Designing a nanobody against a UPF0033 domain protein

The target is a UPF0033 domain-containing protein from Sutterellaceae, and the sequence used here may be a single domain of it. The binding site is a largely helical surface with a short loop alongside. The binder is a nanobody (VHH) of 125 residues.

Target sequence: MLDLRGMACPLPVLRTKKALAKKAAGDVVEVLTDDPHAVPDIRLFCEQSGHILVAQEMQADGKTTKHVVKHRP

Starting nanobody: QVQLVESGGGSVQAGGSLRLSCAASGTTSRLVAMGWFRQAPGKEREGVAALYTASGSTYYADSVKGRFTVSLDNAKNTVYLQMNSLKPEDTALYYCAAGRGFSDDILDTGSFDYWGQGTQVTVSA

Predicted starting complex, target first:
């Protein structure tokens, strides 16, 4: 679980990218963000990189989004 | 293959306004960032304003904050630079730029992969 709450664009994407660089194909990284910009930015990053965006789920607090990203094959 | 075509440059008196446009064509679905740079004679090219295309987050050089506004029309793949309260020191060749990656410093030239040919802005006293 990578907690990136309190970080603004572009930091959530950059930290997610860094975390995935340390993973192997098929590994999953779960990321928490509260910057609304992170939702479209992480989606586009996954489209660009080939990583699989498994889910983007608003959490119970109505402010936090959990991103589930699977490292590309 | 992305092609960028700038327009809207010209000559104005200090205090005036201009609006630059940059139409992007080609494989634009992968673009992450778009922005504007400028280069005055004898100086290095510098970042002016830029945005991330997905979120719409905008960034400005300190020298233009409050005077310039960057915006994007996604339907037309066109980025704009509204330049108000122009000063003689804003005189430069203005370049549109587009990039495929996120960056620590979006106003760095290294953040961009594609460049237009430039449009001249001249501000007289």
């Amino acid at each position: 679980m990578l907690d990136l709450r309190g970080m603004a664009c572009p930091l959530p994407v950059l930290r997610t990218k860094k975390a995935l660089a340390k993973k192997a194909a098929g590994d999953v990284v779960e990321v928490l963000t509260d910057d609304p910009h992170a939702v479209p930015d992480i989606r586009l990053f996954c489209e660009q990189s080939g990583h699989i965006l498994v889910a983007q789920e608003m959490q119970a607090d109505g402010k936090t989004t959990k991103h589930v990203v699977k490292h590309r094959p | 293959q992305v092609q960028l075509v700038e327009s809207g440059g010209g000559s104005v008196q200090a205090g005036g306004s201009l609006r630059l446009s940059c139409a992007a064509s080609g494989t634009t679905s992968r673009l992450v960032a778009m922005g504007w740079f400028r280069q005055a004679p004898g100086k290095e090219r510098e970042g002016v304003a830029a945005l991330y295309t997905a979120s719409g987050s905008t960034y400005y050089a300190d020298s233009v904050k409050g005077r310039f506004t960057v915006s994007l029309d996604n339907a037309k793949n066109t980025v704009y630079l509204q330049m108000n309260s122009l000063k003689p020191e804003d005189t430069a060749l203005y370049y549109c730029a587009a990039g495929r990656g996120f960056s620590d410093d979006i106003l760095d030239t290294g953040s961009f992969d594609y460049w237009g040919q430039g449009t001249q802005v001249t501000v007289s006293a």

Residues are numbered sequentially along each chain, not by an antibody convention. All structures and binding outcomes here are computed predictions, not measurements.

On the target, the loop supplies Cys9 and Pro10, while helices supply Leu11, Val13, Leu14 and Lys17, along with His37, Pro40, Asp41, Leu44, Phe45 and Gln48. The starting nanobody approaches with all three of its binding loops. CDR1 lies by Leu44, Glu47 and Gln48, CDR2 spans the surface from Cys9 to Leu44, and CDR3 sets its Phe102 against the target's Val13, Asp41 and Phe45. Every mutation is in the nanobody, and each mutant is built on and compared with the current lead, meaning the best design so far.

Mutant 1 is p.Tyr52Met/p.Ser57Leu, both in CDR2. Tyr52 rests against the target's Cys9 and Pro10, and Ser57 hydrogen-bonds to the target's His37. Following these mutations, the target is predicted to be bound less well than by the starting design, which remains the current lead. No reliable bound structure emerges. Flexible methionine may replace a flat ring poorly, and leucine may crowd the space beside His37, but the two effects cannot be separated.

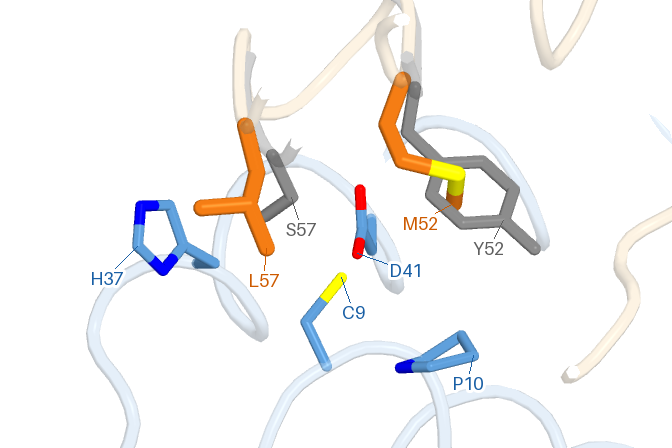
The p.Tyr52Met/p.Ser57Leu mutations near the target's Cys9, Pro10, His37 and Asp41, with old side chains in gray, new ones in orange and target residues in blue. Throughout, dashed lines are the polar contacts of just the one model drawn; some don't hold up in repeat predictions, and the text doesn't count them.

Mutant 2 is p.Arg30Ser/p.Asp104Glu. In CDR1, Arg30 hydrogen-bonds to the backbone of the target's Glu47 and, through its own backbone, to Gln48. In CDR3, Asp104 only grazes the target's Leu14. For this binder, the pair is predicted to help binding, and the mutant becomes the current lead. Ser30 makes only light contact with Gln48, but the backbone of neighboring Ser29 now hydrogen-bonds to it. Glu104 packs against Leu14, plausibly because its extra methylene gives more reach at the same charge. Either mutation could account for the gain.

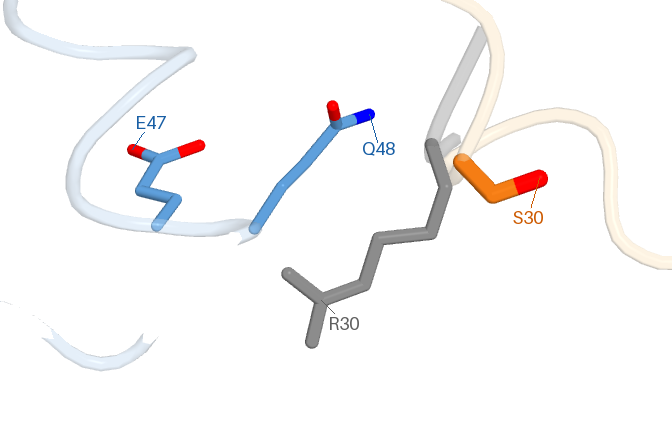
The p.Arg30Ser mutation beside the target's Glu47 and Gln48.

Mutant 3 is p.Ser55Asn/p.Ser57Tyr/p.Ser103Thr. In CDR2, Ser55 lies against the target's His37 and hydrogen-bonds to Asp41, while Ser57 now rests on Cys9. In CDR3, Ser103 brushes Pro10 and Leu14. When this mutant is set against the current lead, its predicted binding is far inferior, and it is dropped. The complex cannot be modelled with confidence. Enlarging two nearby serines may disturb the close fit of CDR2, although no single mutation can be blamed.

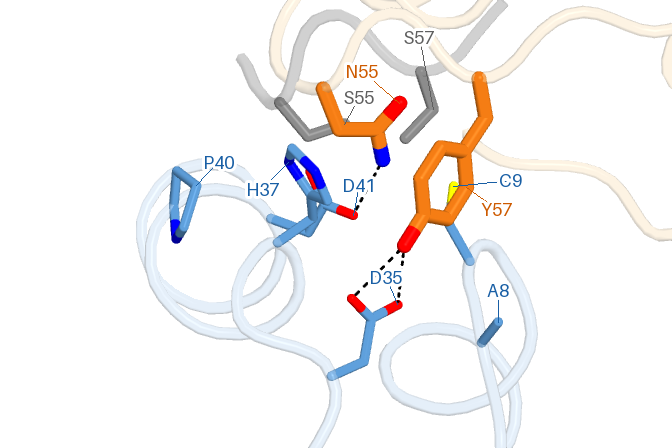
The p.Ser55Asn/p.Ser57Tyr mutations, with target residues including Cys9, His37, Pro40 and Asp41.

Mutant 4 is p.Ser55Asn/p.Ser103Trp/p.Glu104Arg. Ser55 meets the target's His37 and Asp41, Ser103 sits lightly by Pro10 and Leu14, and Glu104 packs against Leu14. For predicted binding to the target, this combination is very harmful, so the current lead stands. Again there is no dependable model of the complex. Asn55 is shared with the previous mutant and is therefore a suspect, but a bulky tryptophan and a charge reversal in CDR3 are plausible causes too.

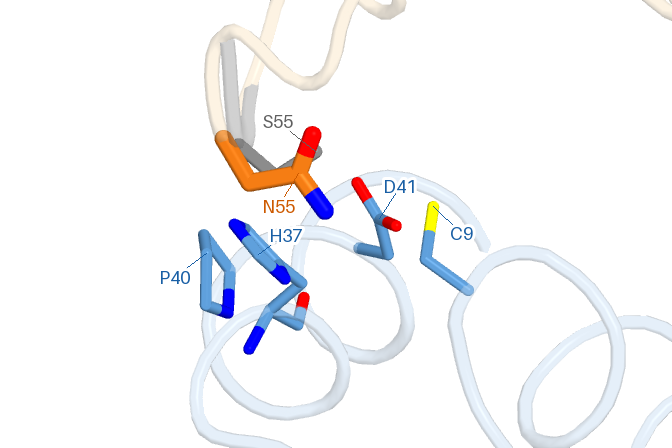
The p.Ser55Asn mutation, laid onto the earlier design's pose, near the target's Cys9, His37, Pro40 and Asp41.

Mutant 5 is p.Tyr52Phe/p.Gly101Glu. Tyr52 covers the target's Cys9 and Pro10, whereas Gly101 in CDR3 has no persistent contact. The binder with these mutations is expected to bind more avidly than the current lead, and it takes over. Phe52 keeps the same packing, suggesting that the ring matters and the hydroxyl is dispensable. Glu101 makes no lasting contact either. Elsewhere, Glu104 gains packing against the target's Leu11, and Ser29 loses its bond to Gln48. A less polar ring may suit the nonpolar loop residues, or replacing glycine may steady CDR3.

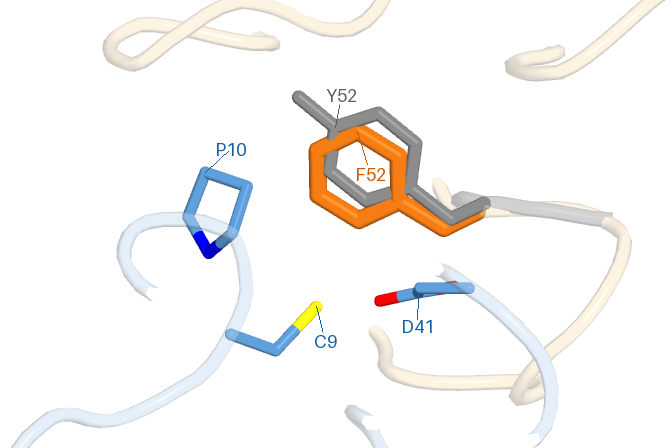
The p.Tyr52Phe mutation beside the target's Cys9, Pro10 and Asp41.

Mutant 6 is p.Arg100Ser/p.Glu101Trp, in CDR3. Arg100 just reaches the target's Gln48, and Glu101 has no regular partner on the target. Carrying this pair, the binder greatly underperforms the current lead in predicted binding, and it is set aside. No trustworthy pose is obtained, and the sparse original contacts do not explain so large a loss. Both positions directly precede Phe102, so the mutations may alter how the loop presents that ring.

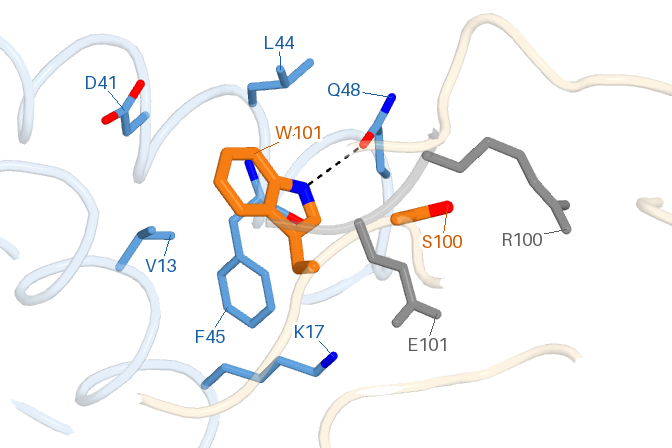
The p.Arg100Ser/p.Glu101Trp mutations, with target residues including Val13, Lys17, Leu44, Phe45 and Gln48.

Mutant 7 is p.Ser30Arg/p.Thr53Pro/p.Ser57Ala. At this stage the backbone of Ser30 hydrogen-bonds to the target's Gln48, Thr53 in CDR2 grazes Leu44, and Ser57 lies against Cys9 and His37. Following these mutations, the target is predicted to be bound less well, and the current lead is kept. Arg30 and Ala57 preserve the contacts of the residues they replace, but Pro53 loses touch with the target. Proline restricts the backbone and lacks an amide hydrogen, so it may distort CDR2. The return to arginine could also contribute.

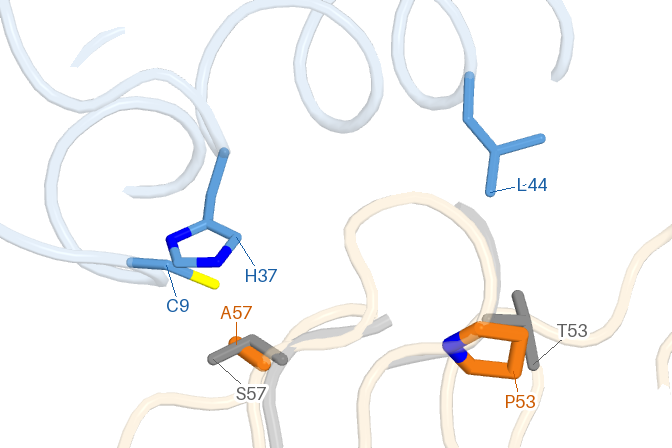
The p.Thr53Pro/p.Ser57Ala mutations near the target's Cys9, His37 and Leu44.

Mutant 8 is p.Ser55Tyr/p.Tyr59Arg, in CDR2. Ser55 contacts the target's His37 and hydrogen-bonds to Asp41, and Tyr59 hydrogen-bonds to the backbone of Cys9. For this binder, the pair is predicted to be roughly binding-neutral, and it is not adopted. Tyr55 gives up the bond to Asp41 but packs against His37 and Pro40, while Arg59 maintains the bond to Cys9. Ser57 also gains a hydrogen bond to His37, and the backbone of Arg100 gains one to Gln48. These additions may offset the loss. Position 55 can evidently hold a large residue, at least in this combination.

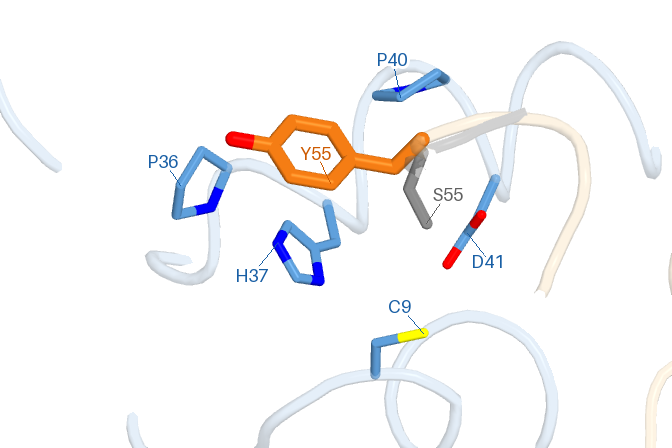
The p.Ser55Tyr mutation, with target residues including His37, Pro40 and Asp41.

Mutant 9 is p.Leu31Ile/p.Ser103Val. Leu31 in CDR1 lightly touches the target's Leu44 and Gln48, as Ser103 does Pro10 and Leu14. Set against the current lead, this mutant has superior predicted binding, and both mutations are carried forward. The new side chains make the same faint contacts, but Phe102 now packs against the target's Leu44 as well. Isoleucine and valine both branch at the beta carbon, which limits backbone freedom, so the benefit may come indirectly from better-positioned loops.

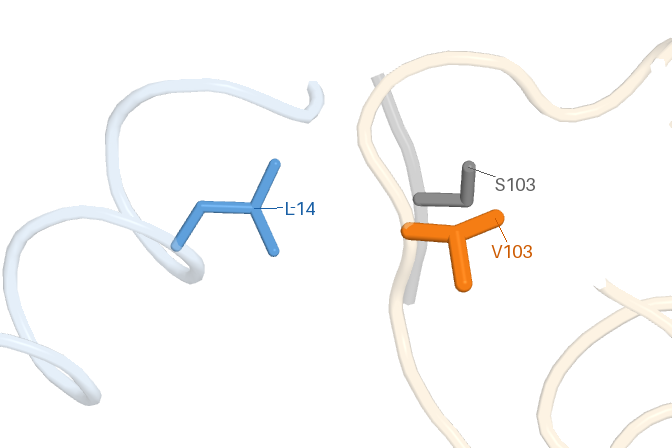
The p.Ser103Val mutation next to the target's Leu14.

Mutant 10 is p.Ser57Ala alone. In the current lead, Ser57 rests against the target's Cys9. For predicted binding, this mutation is beneficial, and the mutant becomes the current lead. Ala57 packs against both Cys9 and His37. A methyl group probably fits this spot without the cost of partly burying a hydroxyl. Here the credit belongs to one mutation, which suggests that the loss in mutant 7 comes from Pro53, Arg30 or both.

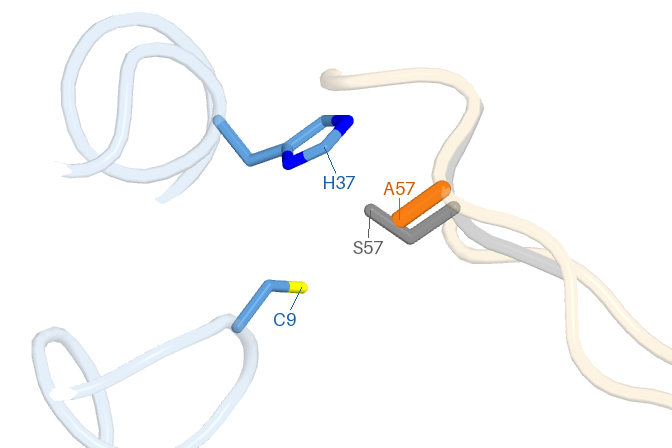
The p.Ser57Ala mutation beside the target's Cys9 and His37.

Mutant 11 is p.Thr109Pro/p.Ser111Asn. Both positions lie late in CDR3, and neither is in regular contact with the target. This binder is expected to bind about as avidly as the current lead, which stays in place. Pro109 and Asn111 also remain clear of the target. This stretch seems to tolerate the pair without affecting the binding surface much.

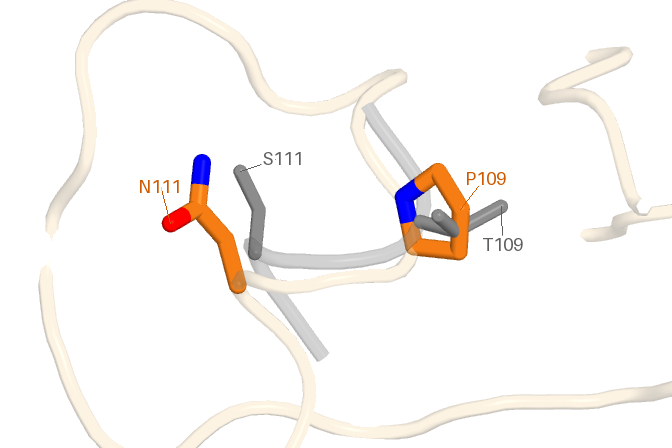
The p.Thr109Pro/p.Ser111Asn mutations, with no target residue near enough to be drawn.

Mutant 12 is p.Thr53Val/p.Ser111Asn/p.Phe112Met. Thr53 brushes the target's Leu44, while Ser111 and Phe112 in CDR3 have no sustained target contact. Carrying these mutations, the binder outperforms the current lead in predicted binding, and all three are kept. Val53 still only brushes Leu44, and Asn111 and Met112 stay off the interface. However, Ser55 adds a hydrogen bond from its backbone to the target's Asp41. Valine has the shape of threonine without the hydroxyl and may seat CDR2 better near Leu44, though indirect effects from CDR3 cannot be excluded.

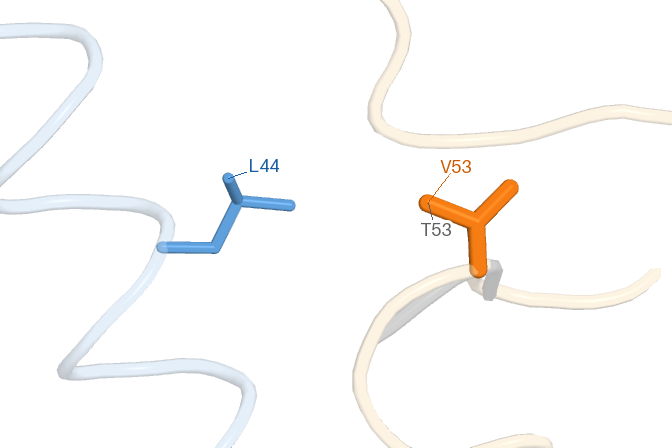
The p.Thr53Val mutation near the target's Leu44.

Mutant 13 is p.Phe52Thr/p.Ser55Asp. Phe52 packs against the target's Cys9 and Pro10. Ser55 lies on His37 and holds Asp41 through both backbone and side chain. Following these mutations, the target is predicted to be bound far less well, and the current lead is unchanged. No credible complex is obtained. Threonine removes the aromatic surface, and aspartate would put a negative charge next to the target's Asp41. Either could be enough.

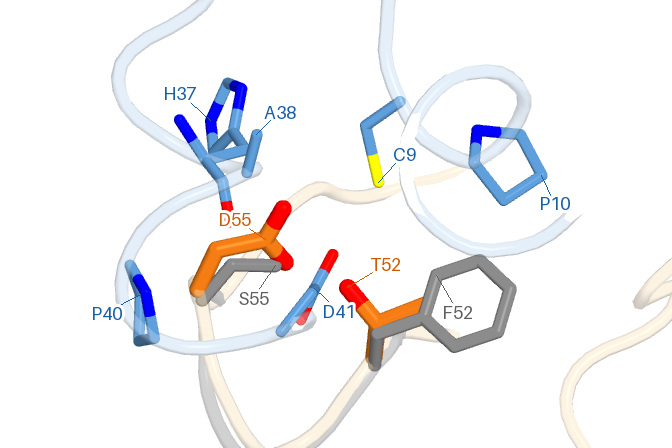
The p.Phe52Thr/p.Ser55Asp mutations, laid onto the earlier design's pose, with target residues including Cys9, Pro10, His37 and Asp41.

Mutant 14 is p.Phe52Val, which changes only the residue covering the target's Cys9 and Pro10. For this binder, the mutation is predicted to hinder binding severely, and it is discarded. The nanobody can no longer be placed confidently on the target. Valine is nonpolar, so hydrophobicity alone appears insufficient. The reach and flat face of a ring are probably what is missing.

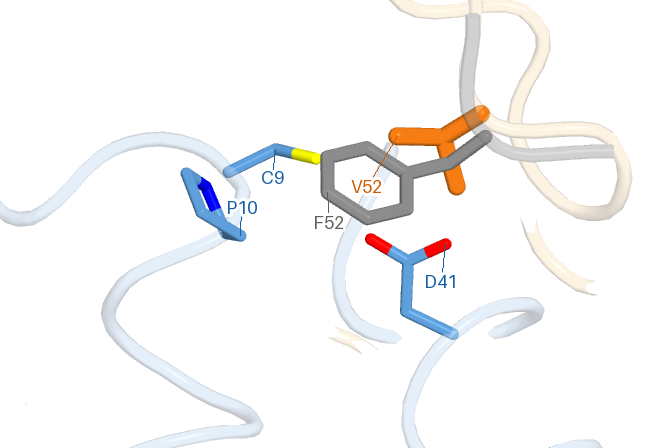
The p.Phe52Val mutation beside the target's Cys9, Pro10 and Asp41.

Mutant 15 is p.Ser55Thr/p.Val103Ser. Ser55 engages the target's His37 and Asp41, and Val103 skims Pro10 and Leu14. Set against the current lead, this mutant has far inferior predicted binding and is not retained. Its bound arrangement is too uncertain to read. Earlier leads accommodate Ser103, so Thr55 is the likelier cause, although it is not tested alone. Since tyrosine is tolerated at 55 in mutant 8, the trouble may be branching close to the backbone rather than overall size.

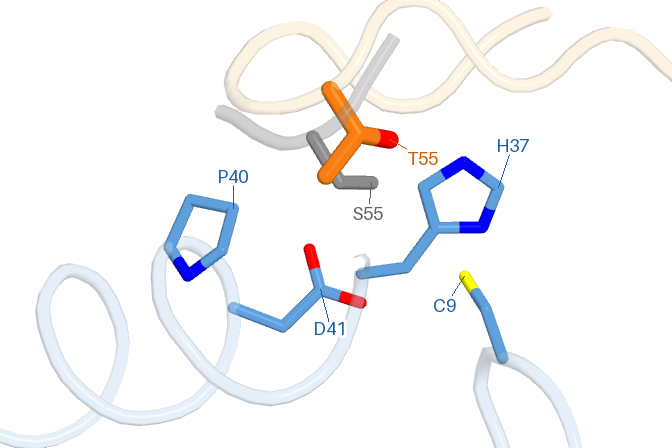
The p.Ser55Thr mutation near the target's Cys9, His37, Pro40 and Asp41.

Mutant 16 is p.Phe52Ile, again replacing the ring that lies on the target's Cys9 and Pro10. For predicted binding, this mutation is very harmful, and the current lead holds. Ile52 makes only glancing contact with Cys9 and Asp41, and the packing against Pro10 is gone. Across the interface, the binder's Val32 loses its packing against the target's Leu44. A branched aliphatic side chain apparently cannot stand in for the ring, and the whole nanobody may sit differently as a result.

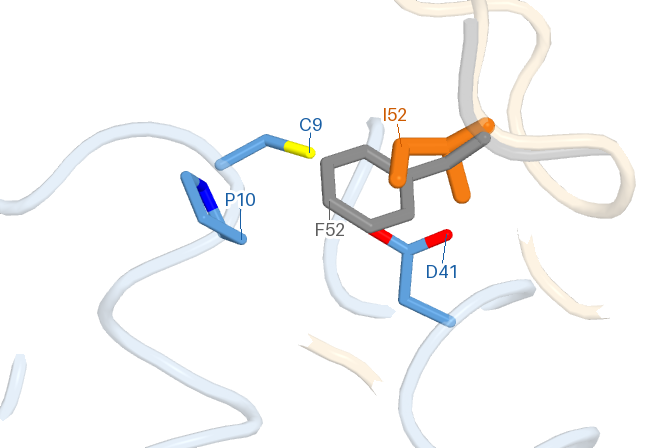
The p.Phe52Ile mutation beside the target's Cys9, Pro10 and Asp41.

The best design overall is mutant 12. Its interface is modelled with confidence, and it is predicted to bind far better than the starting nanobody. It carries p.Arg30Ser/p.Leu31Ile/p.Tyr52Phe/p.Thr53Val/p.Ser57Ala/p.Gly101Glu/p.Ser103Val/p.Asp104Glu/p.Ser111Asn/p.Phe112Met.

Final nanobody: QVQLVESGGGSVQAGGSLRLSCAASGTTSSIVAMGWFRQAPGKEREGVAALFVASGATYYADSVKGRFTVSLDNAKNTVYLQMNSLKPEDTALYYCAAGREFVEDILDTGNMDYWGQGTQVTVSA

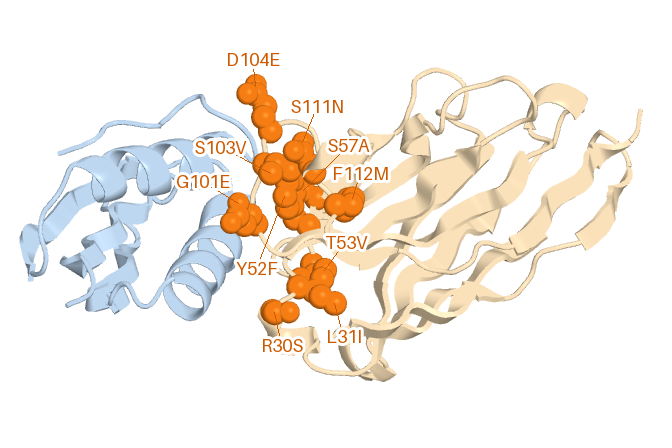
The whole final complex, with the target in pale blue, the nanobody in pale orange and side chains that differ from the start as orange spheres.

For this target, the predictions favor an interface built mainly on CDR2. The clearest preference is for an aromatic ring at binder position 52, over the target's Cys9 and Pro10. Position 57 does best with a small nonpolar alanine against Cys9 and His37. Serine suits position 55, where it packs against His37 and hydrogen-bonds to Asp41, although tyrosine is tolerated alongside Arg59. At 59, both tyrosine and arginine supply a hydrogen bond to the backbone of Cys9.

The binder's Phe102 provides a second aromatic contact, against the target's Val13, Asp41, Leu44 and Phe45. Ala54 packs against Pro40 and Leu44, Val32 against Leu44, and the backbone of Ser29 bonds to Gln48. These four binder positions are never mutated, so their importance is inferred from the modelled structure alone. Around them, the favored designs carry modest nonpolar residues at 31, 53 and 103 and glutamates at 101 and 104, each introduced together with other mutations.

The predictions argue most firmly against losing the ring at 52, where valine and isoleucine each cause a large loss on their own. On weaker evidence from combined mutations, they also disfavor asparagine, aspartate or threonine at 55, bulky residues at 57, proline at 53, and drastic changes of size or charge on either side of Phe102.